Engineer: Which surface does this nanobody cover? Its target is an OmpA-like domain-containing protein from Alphaproteobacteria.

The target sequence is: MSYMALFAAGSPQLIGDGQVKAAANAFLGKSCNGICRGEWPGQVFVMTHTDSVEASRNGMALSRMRAQSVKRMLVEMGVPEDRVVTLTFTDQKPLAKNAPAETNRRVEISFQVPRN

The starting nanobody is: EVQLQASGGGLVQPGGSLRLSCAASGIVSSIKWTSWYRQAPGKQREVVATIMSSGSAGYQDSVEGRFTISRDMAKNTVYLQMNSLKPEDTAVYFCNAQLRSGYGRSYWGQGTQVTVSS

Folding the sequences together gives this model.
């Protein structure tokens, strides 16, 4: 399962928090995609990115602030802090080759499946 | 199915460097991303770095600037270059491959010990 939300330019502020709230609810077993057995047993990755302008400045610091903002939101909704893992991406990789810069100012939230 | 072989661990002094390798075999085109995890004695396993199939690399704060994750597409191998090593980096390091499948299955390599000690 994965979720994606966008940030305002140069800011750790989410444009909308609906996807982050959906991720928290899915983790806690309040909504699911048909494999719902309560709280997710693994970790949730919070992977934050910047656009190219942000990356050329102090993008690592910004990406880190974005990750902490999303992590705080998940924890406030009840996701255990020790299951939220933040990863800050140092290289800008656009979602698509000519996608608008705003689509690269994003967080991707993905559930890690436990070991098989 | 994917098989992973991790190697490159060892004993090193503080400030030293090591390079870990994670060789993938099997259906490697199914890998969405590869991560390095570590587990210190008595602690939970934690991710330290991830490289996506696009080549984009992301890091946990505690290793950012010191560790570099990279890949060699021809060898299907992911590397973790660890510089400026500290005693707190001592752990067993594992690689993990997350698959593209709708259920999001993943596979683990066996661990390789890294010890940072004078």
């Amino acid at each position: 399962m994965s979720y994606m939300a966008l940030f305002a330019a140069g800011s750790p502020q989410l444009i909308g928090d609906g996807q982050v709230k959906a991720a928290a609810n899915a983790f806690l077993g309040k909504s699911c995609n048909g494999i719902c057995r309560g709280e997710w047993p693994g970790q949730v990755f919070v992977m934050t990115h910047t656009d190219s302008v942000e990356a050329s400045r102090n993008g690592m610091a910004l990406s880190r602030m974005r990750a902490q903002s999303v992590k705080r939101m998940l924890v406030e909704m009840g996701v255990p802090e020790d299951r939220v893992v933040t990863l800050t991406f140092t290289d800008q990789k656009p979602l698509a080759k000519n996608a608008p810069a705003e689509t690269n100012r994003r967080v991707e939230i993905s559930f890690q499946v436990p070991r098989n | 199915e994917v098989q992973l072989q991790a190697s490159g661990g060892g004993l090193v002094q503080p400030g030293g460097s090591l390079r870990l390798s994670c060789a993938a075999s099997g259906i490697v085109s199914s890998i969405k991303w590869t991560s390095w995890y570590r587990q210190a004695p008595g602690k939970q396993r934690e991710v330290v770095a991830t490289i996506m199939s696009s080549g984009s690399a992301g890091y946990q704060d505690s290793v950012e600037g010191r560790f570099t994750i990279s890949r060699d597409m021809a060898k299907n191998t992911v590397y973790l270059q660890m510089n400026s090593l500290k005693p707190e980096d001592t752990a067993v390091y594992f690689c993990n491959a997350q698959l593209r499948s709708g259920y999001g299955r993943s596979y683990w390599g066996q661990g390789t010990q890294v010890t940072v000690s004078s």

Analyst: It covers a sheet with a hydrophobic patch made of target F45, M47, V85, L87 and F89, bordered by polar S110 and Q112. Binder W33, Y37, V47 and M52 rest on the patch, while N96 and Q98 hydrogen-bond to target Q112. The CDR2 backbone pairs with target T88 and T90, and binder D61 and E64 form salt bridges with R64 on a target helix.

All structures and effects here are computational predictions, assessed at the interface rather than measured. Numbering runs sequentially along each chain, without an antibody scheme.

Engineer: With that design as the reference, what do W33R and Y103R do?

Analyst: They are predicted to boost binding, and this mutant becomes the reference. In CDR1, tryptophan lies against target M47 and S110, whereas arginine leans on F45 and hydrogen-bonds to S110. Its long stem and polar tip may suit this boundary. Binder position 103 stays peripheral, though neither mutation is isolated.

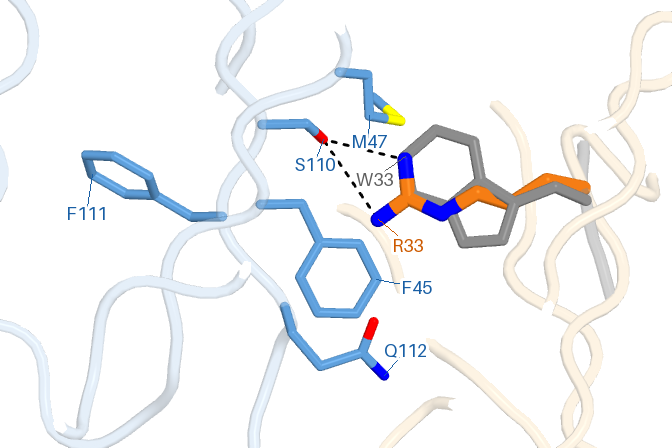
W33R, with the old side chain gray, the new one orange, and target residues including F45, M47 and S110 blue. These views use one predicted model apiece and draw its polar contacts as dashes; the description keeps to bonds found in a majority of the models.

Engineer: What about M52W in CDR2?

Analyst: Predicted binding is sharply reduced, so methionine stays. It rests against target F89, and with tryptophan the nanobody cannot be placed reliably. The rigid rings may be too bulky there.

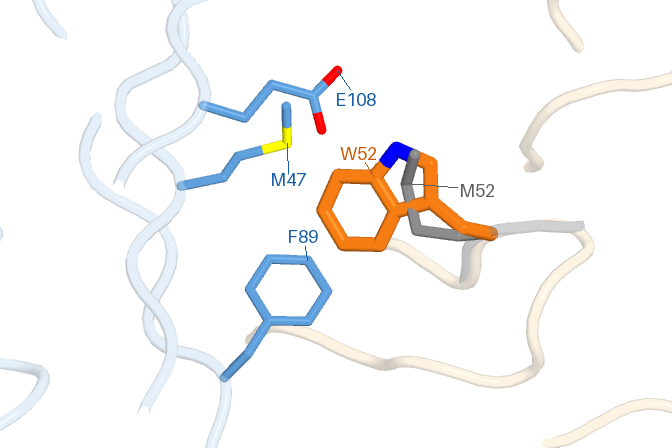
M52W overlaid on the earlier pose, near target M47, F89 and E108.

Engineer: And S54D, in the same loop?

Analyst: The modelled interaction gets stronger, and D54 is kept. Serine grazes target K93 and aspartate only grazes L95, so direct contacts explain little. Elsewhere, hydrogen bonds appear from binder K32 to target S110, and from binder R33 and N96 to target Q112.

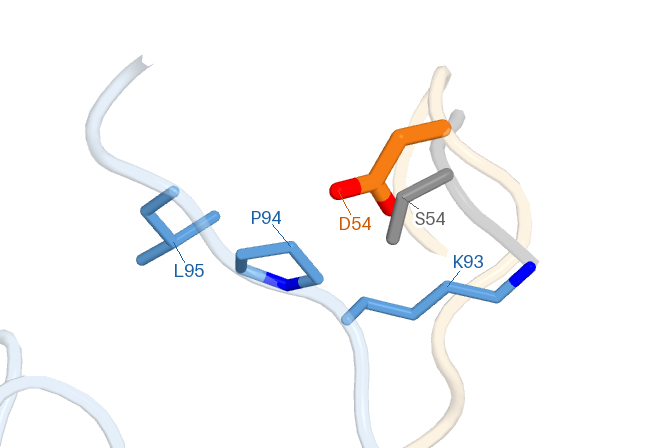
S54D beside target K93, P94 and L95.

Engineer: How do G104K and Y107F fare in CDR3?

Analyst: Predicted binding is essentially unchanged, and neither is adopted. Lysine gains contact with target N116, while the phenylalanine loses tyrosine's packing and hydrogen bond there. Binder N96 also loses its bond to target Q112. The gains and losses may cancel.

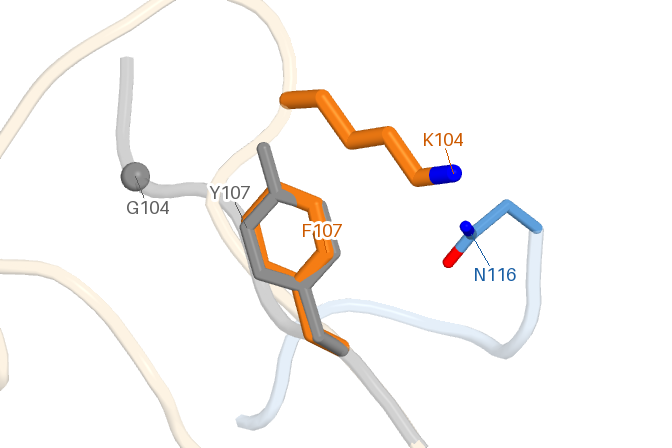
G104K and Y107F near target N116, with the old binder overlaid on the new pose.

Engineer: What does S35T do in CDR1?

Analyst: It is predicted to stabilize the complex and joins the reference. Serine hardly reaches target F45, but threonine sits against the ring, suggesting that its extra methyl fills a small gap. Binder Y37 gains a hydrogen bond to target Q43, while binder K32 loses its bond to target S110.

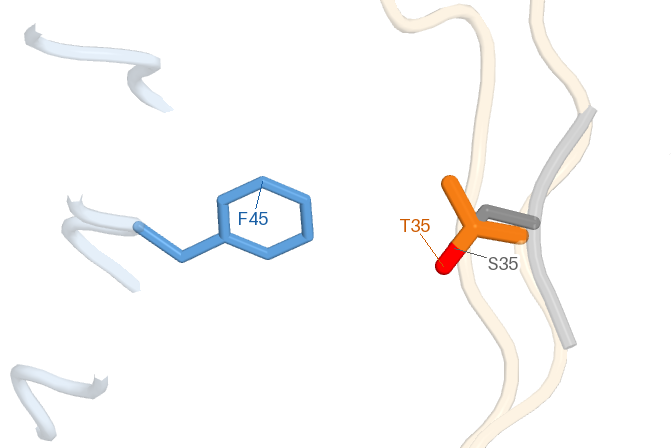
S35T beside target F45.

Engineer: Suppose M52K comes with S56T?

Analyst: The pair is predicted to diminish binding and is dropped. Both positions keep their contacts around target F89, and lysine even adds a salt bridge to target E108. Burying a charge may cost more than that bridge returns, or threonine's branch may fit poorly.

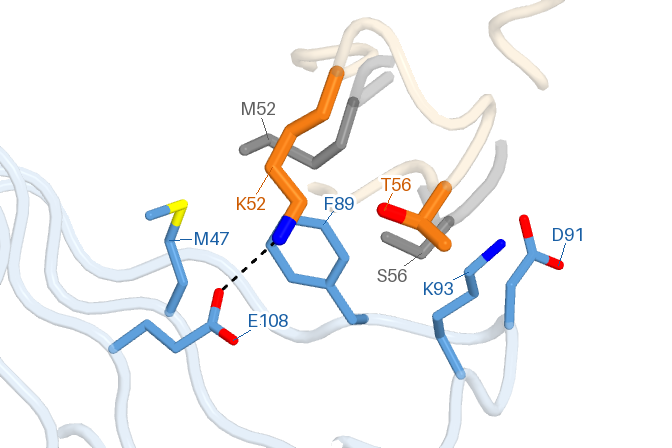
M52K and S56T near target F89, K93 and E108.

Engineer: What happens with Y59F?

Analyst: Predicted binding stays about level, so tyrosine remains. Contact with target T90 goes, but the hydrogen bonds to target T88 persist. They use the binder's backbone, which probably makes the hydroxyl dispensable.

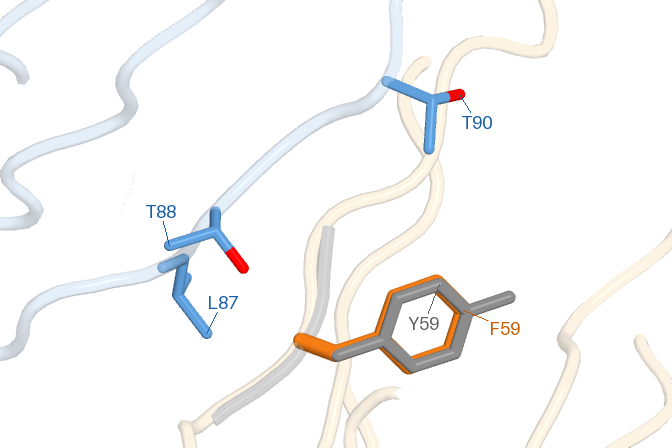
Y59F alongside target L87, T88 and T90.

Engineer: And K32Y with the reversions R33W and D54S?

Analyst: The modelled interaction gets much weaker, and the reference stands. Tryptophan covers target F45 and M47 but lacks arginine's hydrogen bonds to S110 and Q112. Binder T35, Y37 and T50 lose contacts too. Positions 32 and 54 hardly engage the target either way, which points to position 33 without proving it responsible.

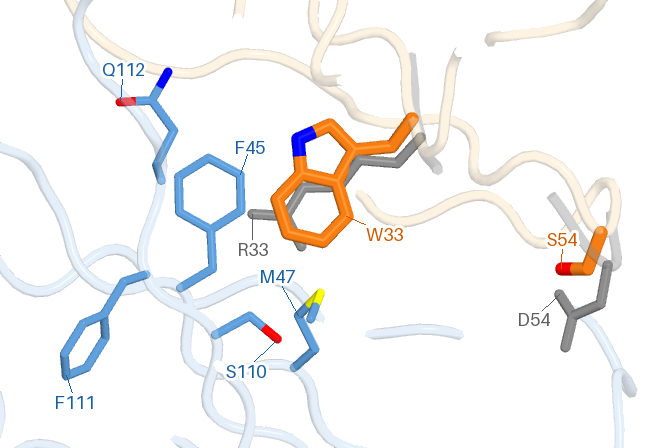
R33W and D54S, with target F45, M47, S110 and Q112.

Engineer: What about R33N, A57I and Y59H together?

Analyst: They are predicted to destabilize the complex greatly and are discarded. No dependable binding arrangement emerges. Asparagine may be too short to span target F45, S110 and Q112 as arginine does, and the other mutations could disturb backbone pairing with target T88 and T90.

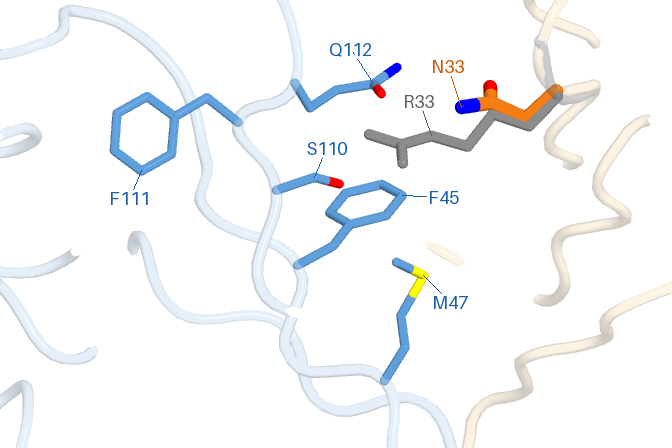
R33N superimposed on the earlier pose, near target F45, S110 and Q112.

Engineer: How does S56V do alone?

Analyst: Predicted binding falls steeply, so serine stays. It nestles against target F89 and K93, whereas the valine mutant's placement is uncertain. This spot may need a small, unbranched residue, which would also fit the mutant containing S56T.

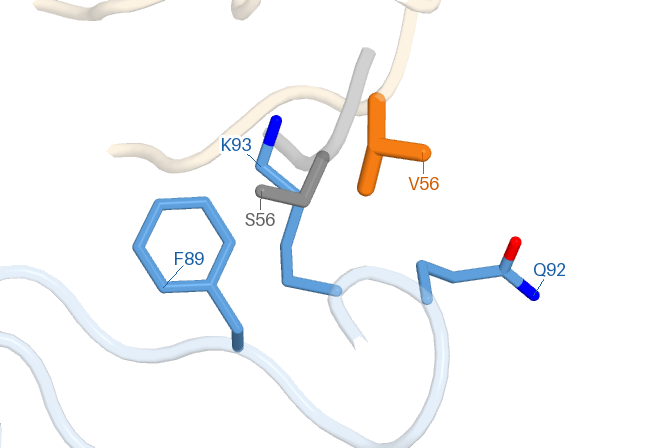
S56V near target F89, Q92 and K93.

Engineer: What follows from N96G and S106T in CDR3?

Analyst: The modelled interaction weakens, and both are left behind. Glycine removes the hydrogen bond to target Q112. Threonine bonds to that residue and the target V113 backbone, but binder T35 and Y37 lose their respective contacts with target F45 and Q43. The new bonds apparently do not compensate.

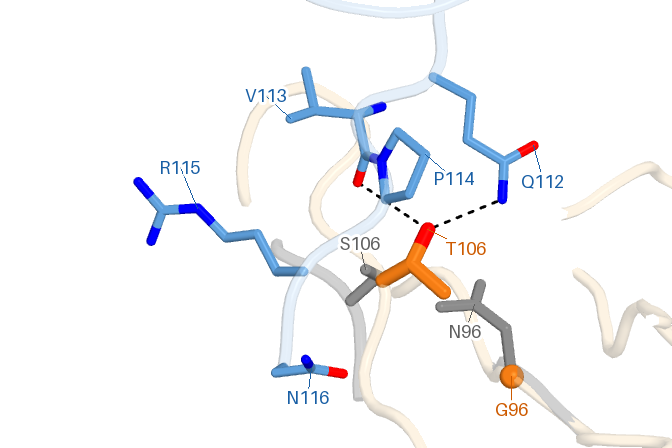
N96G and S106T near target Q112, V113 and R115.

Engineer: And K32F, T50V and Y59F?

Analyst: Predicted binding is improved, and all three enter the reference. Valine keeps threonine's contact with target L87 and adds F89, plausibly because a methyl suits this greasy patch better than a hydroxyl. Binder F32 only skims the target, and F59 retains its backbone bonds. Binder R33 also gains a bond to the target F111 backbone, and binder M52 reaches target M47. Y59F alone is about neutral, but the other two cannot be separated.

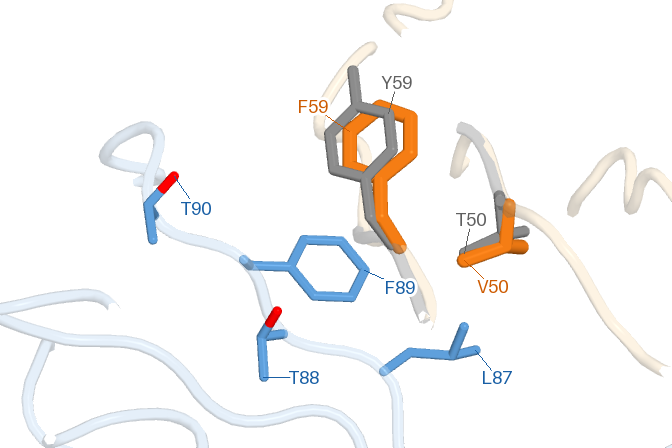
T50V and Y59F along target L87, T88, F89 and T90.

Engineer: What does N96K do?

Analyst: It is predicted to diminish binding severely and is rejected. Lysine loses asparagine's hydrogen bond to target Q112, and the nanobody shifts. Binder R33 loses its bonds to target F111 and Q112, and binder Y37 its bond to target Q43. A longer, charged side chain seems to upset this polar network.

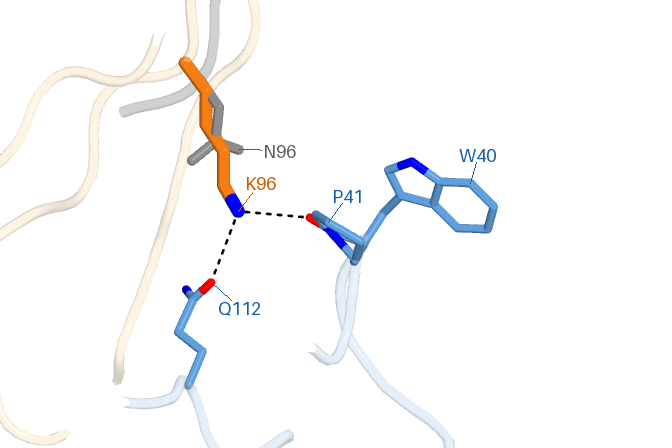
N96K near target W40, P41 and Q112.

Engineer: How about R33G, T35L and S56Y?

Analyst: Predicted binding is far weaker, so none is kept. The model finds no trustworthy placement. Glycine removes the side chain that bonds to target S110 and Q112, while leucine could crowd target F45 and tyrosine could crowd F89.

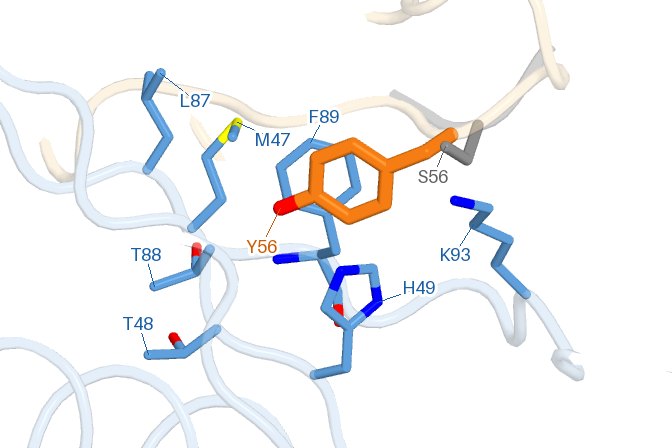
S56Y overlaid on the earlier pose, near target M47, F89 and K93.

Engineer: And R33I, D54F and F59Y?

Analyst: These are predicted to destabilize the complex badly, leaving the reference as it is. The new contacts are uncertain, but isoleucine cannot supply arginine's side-chain hydrogen bonds. Tyrosine at binder position 59 is tolerated in earlier references, so suspicion falls on the other two mutations.

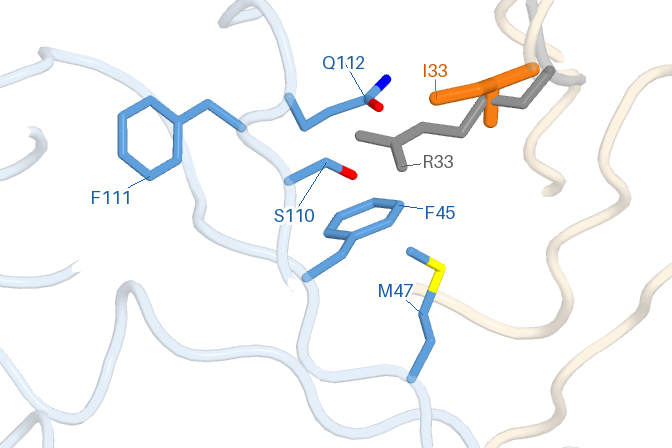
R33I placed on the earlier pose, near target F45, S110 and Q112.

Engineer: What does D54S do by itself?

Analyst: Predicted binding is about the same, and aspartate stays. Either residue merely brushes target K93. The earlier advantage of aspartate may therefore depend on the surrounding sequence.

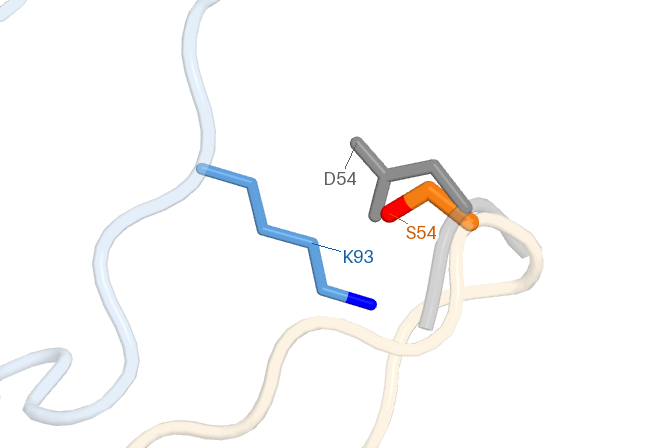
D54S beside target K93.

Engineer: What about F32G with T35I?

Analyst: The modelled interaction gets weaker, and neither is retained. Isoleucine still meets target F45, while glycine gives up faint contacts with target S2 and S110. Binder R33 and Q98 lose hydrogen bonds to the target backbone. Extra bulk or a looser CDR1 could be responsible.

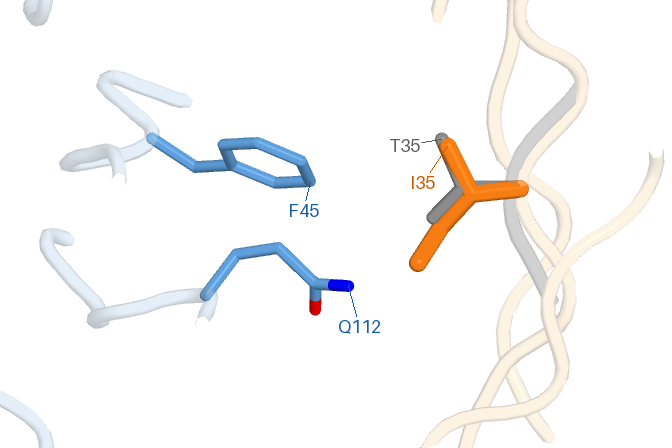
T35I near target F45 and Q112.

Engineer: And F59M with N96D?

Analyst: Predicted binding is greatly reduced, so the reference holds. Methionine preserves the backbone bonds to target T88. Aspartate trades the hydrogen bond to target Q112 for a salt bridge with R115, and binder Y37 loses its bond to target Q43. As with the other mutations at position 96, a disrupted polar network is a plausible cause.

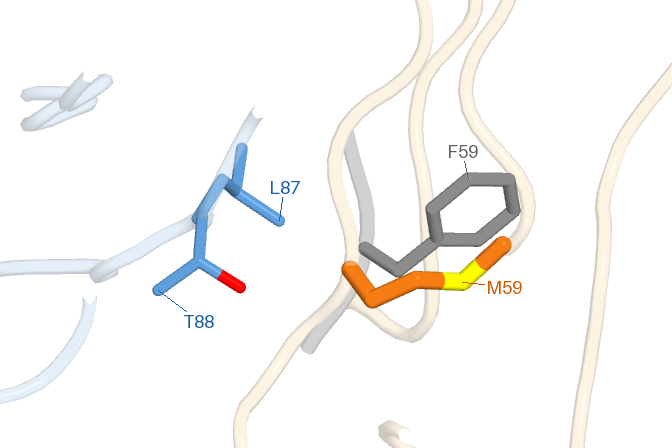
F59M alongside target L87 and T88.

Engineer: Which design is best overall?

Analyst: It is the reference carrying K32F, W33R, S35T, T50V, S54D, Y59F and Y103R. Its interface is confidently modelled, and its predicted binding is far better than at the start.

Its sequence is: EVQLQASGGGLVQPGGSLRLSCAASGIVSSIFRTTWYRQAPGKQREVVAVIMSDGSAGFQDSVEGRFTISRDMAKNTVYLQMNSLKPEDTAVYFCNAQLRSGRGRSYWGQGTQVTVSS

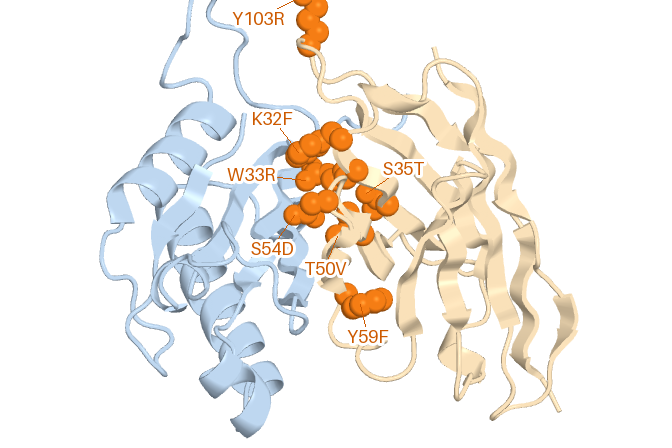
The final complex, with the target pale blue, the binder pale orange and the changed side chains as orange spheres.

Engineer: So what does this target want from a binder?

Analyst: The predictions favor modestly sized side chains over the hydrophobic patch: binder T35 against target F45, with binder V47, V50 and M52 extending the cover to target V85, L87, F89 and M47. At the polar border, they favor a long hydrogen-bond donor, binder R33, and neutral polar Y37, N96 and Q98 around target Q112.

The best model also keeps binder S56 small, pairs the backbone at position 59 with target T88, sets acidic D61 and E64 against target R64, and lays aromatic F94 and W108 against target R115. Binder position 59 accepts tyrosine or phenylalanine, and in this design position 54 accepts aspartate or serine.

The predictions argue against a bulky ring at binder position 52, branching at 56, and replacing R33 or N96, although R33 is only ever changed alongside other residues. They also give no support to adding salt bridges at the expense of a hydrophobic side chain or the hydrogen bonds around target Q112.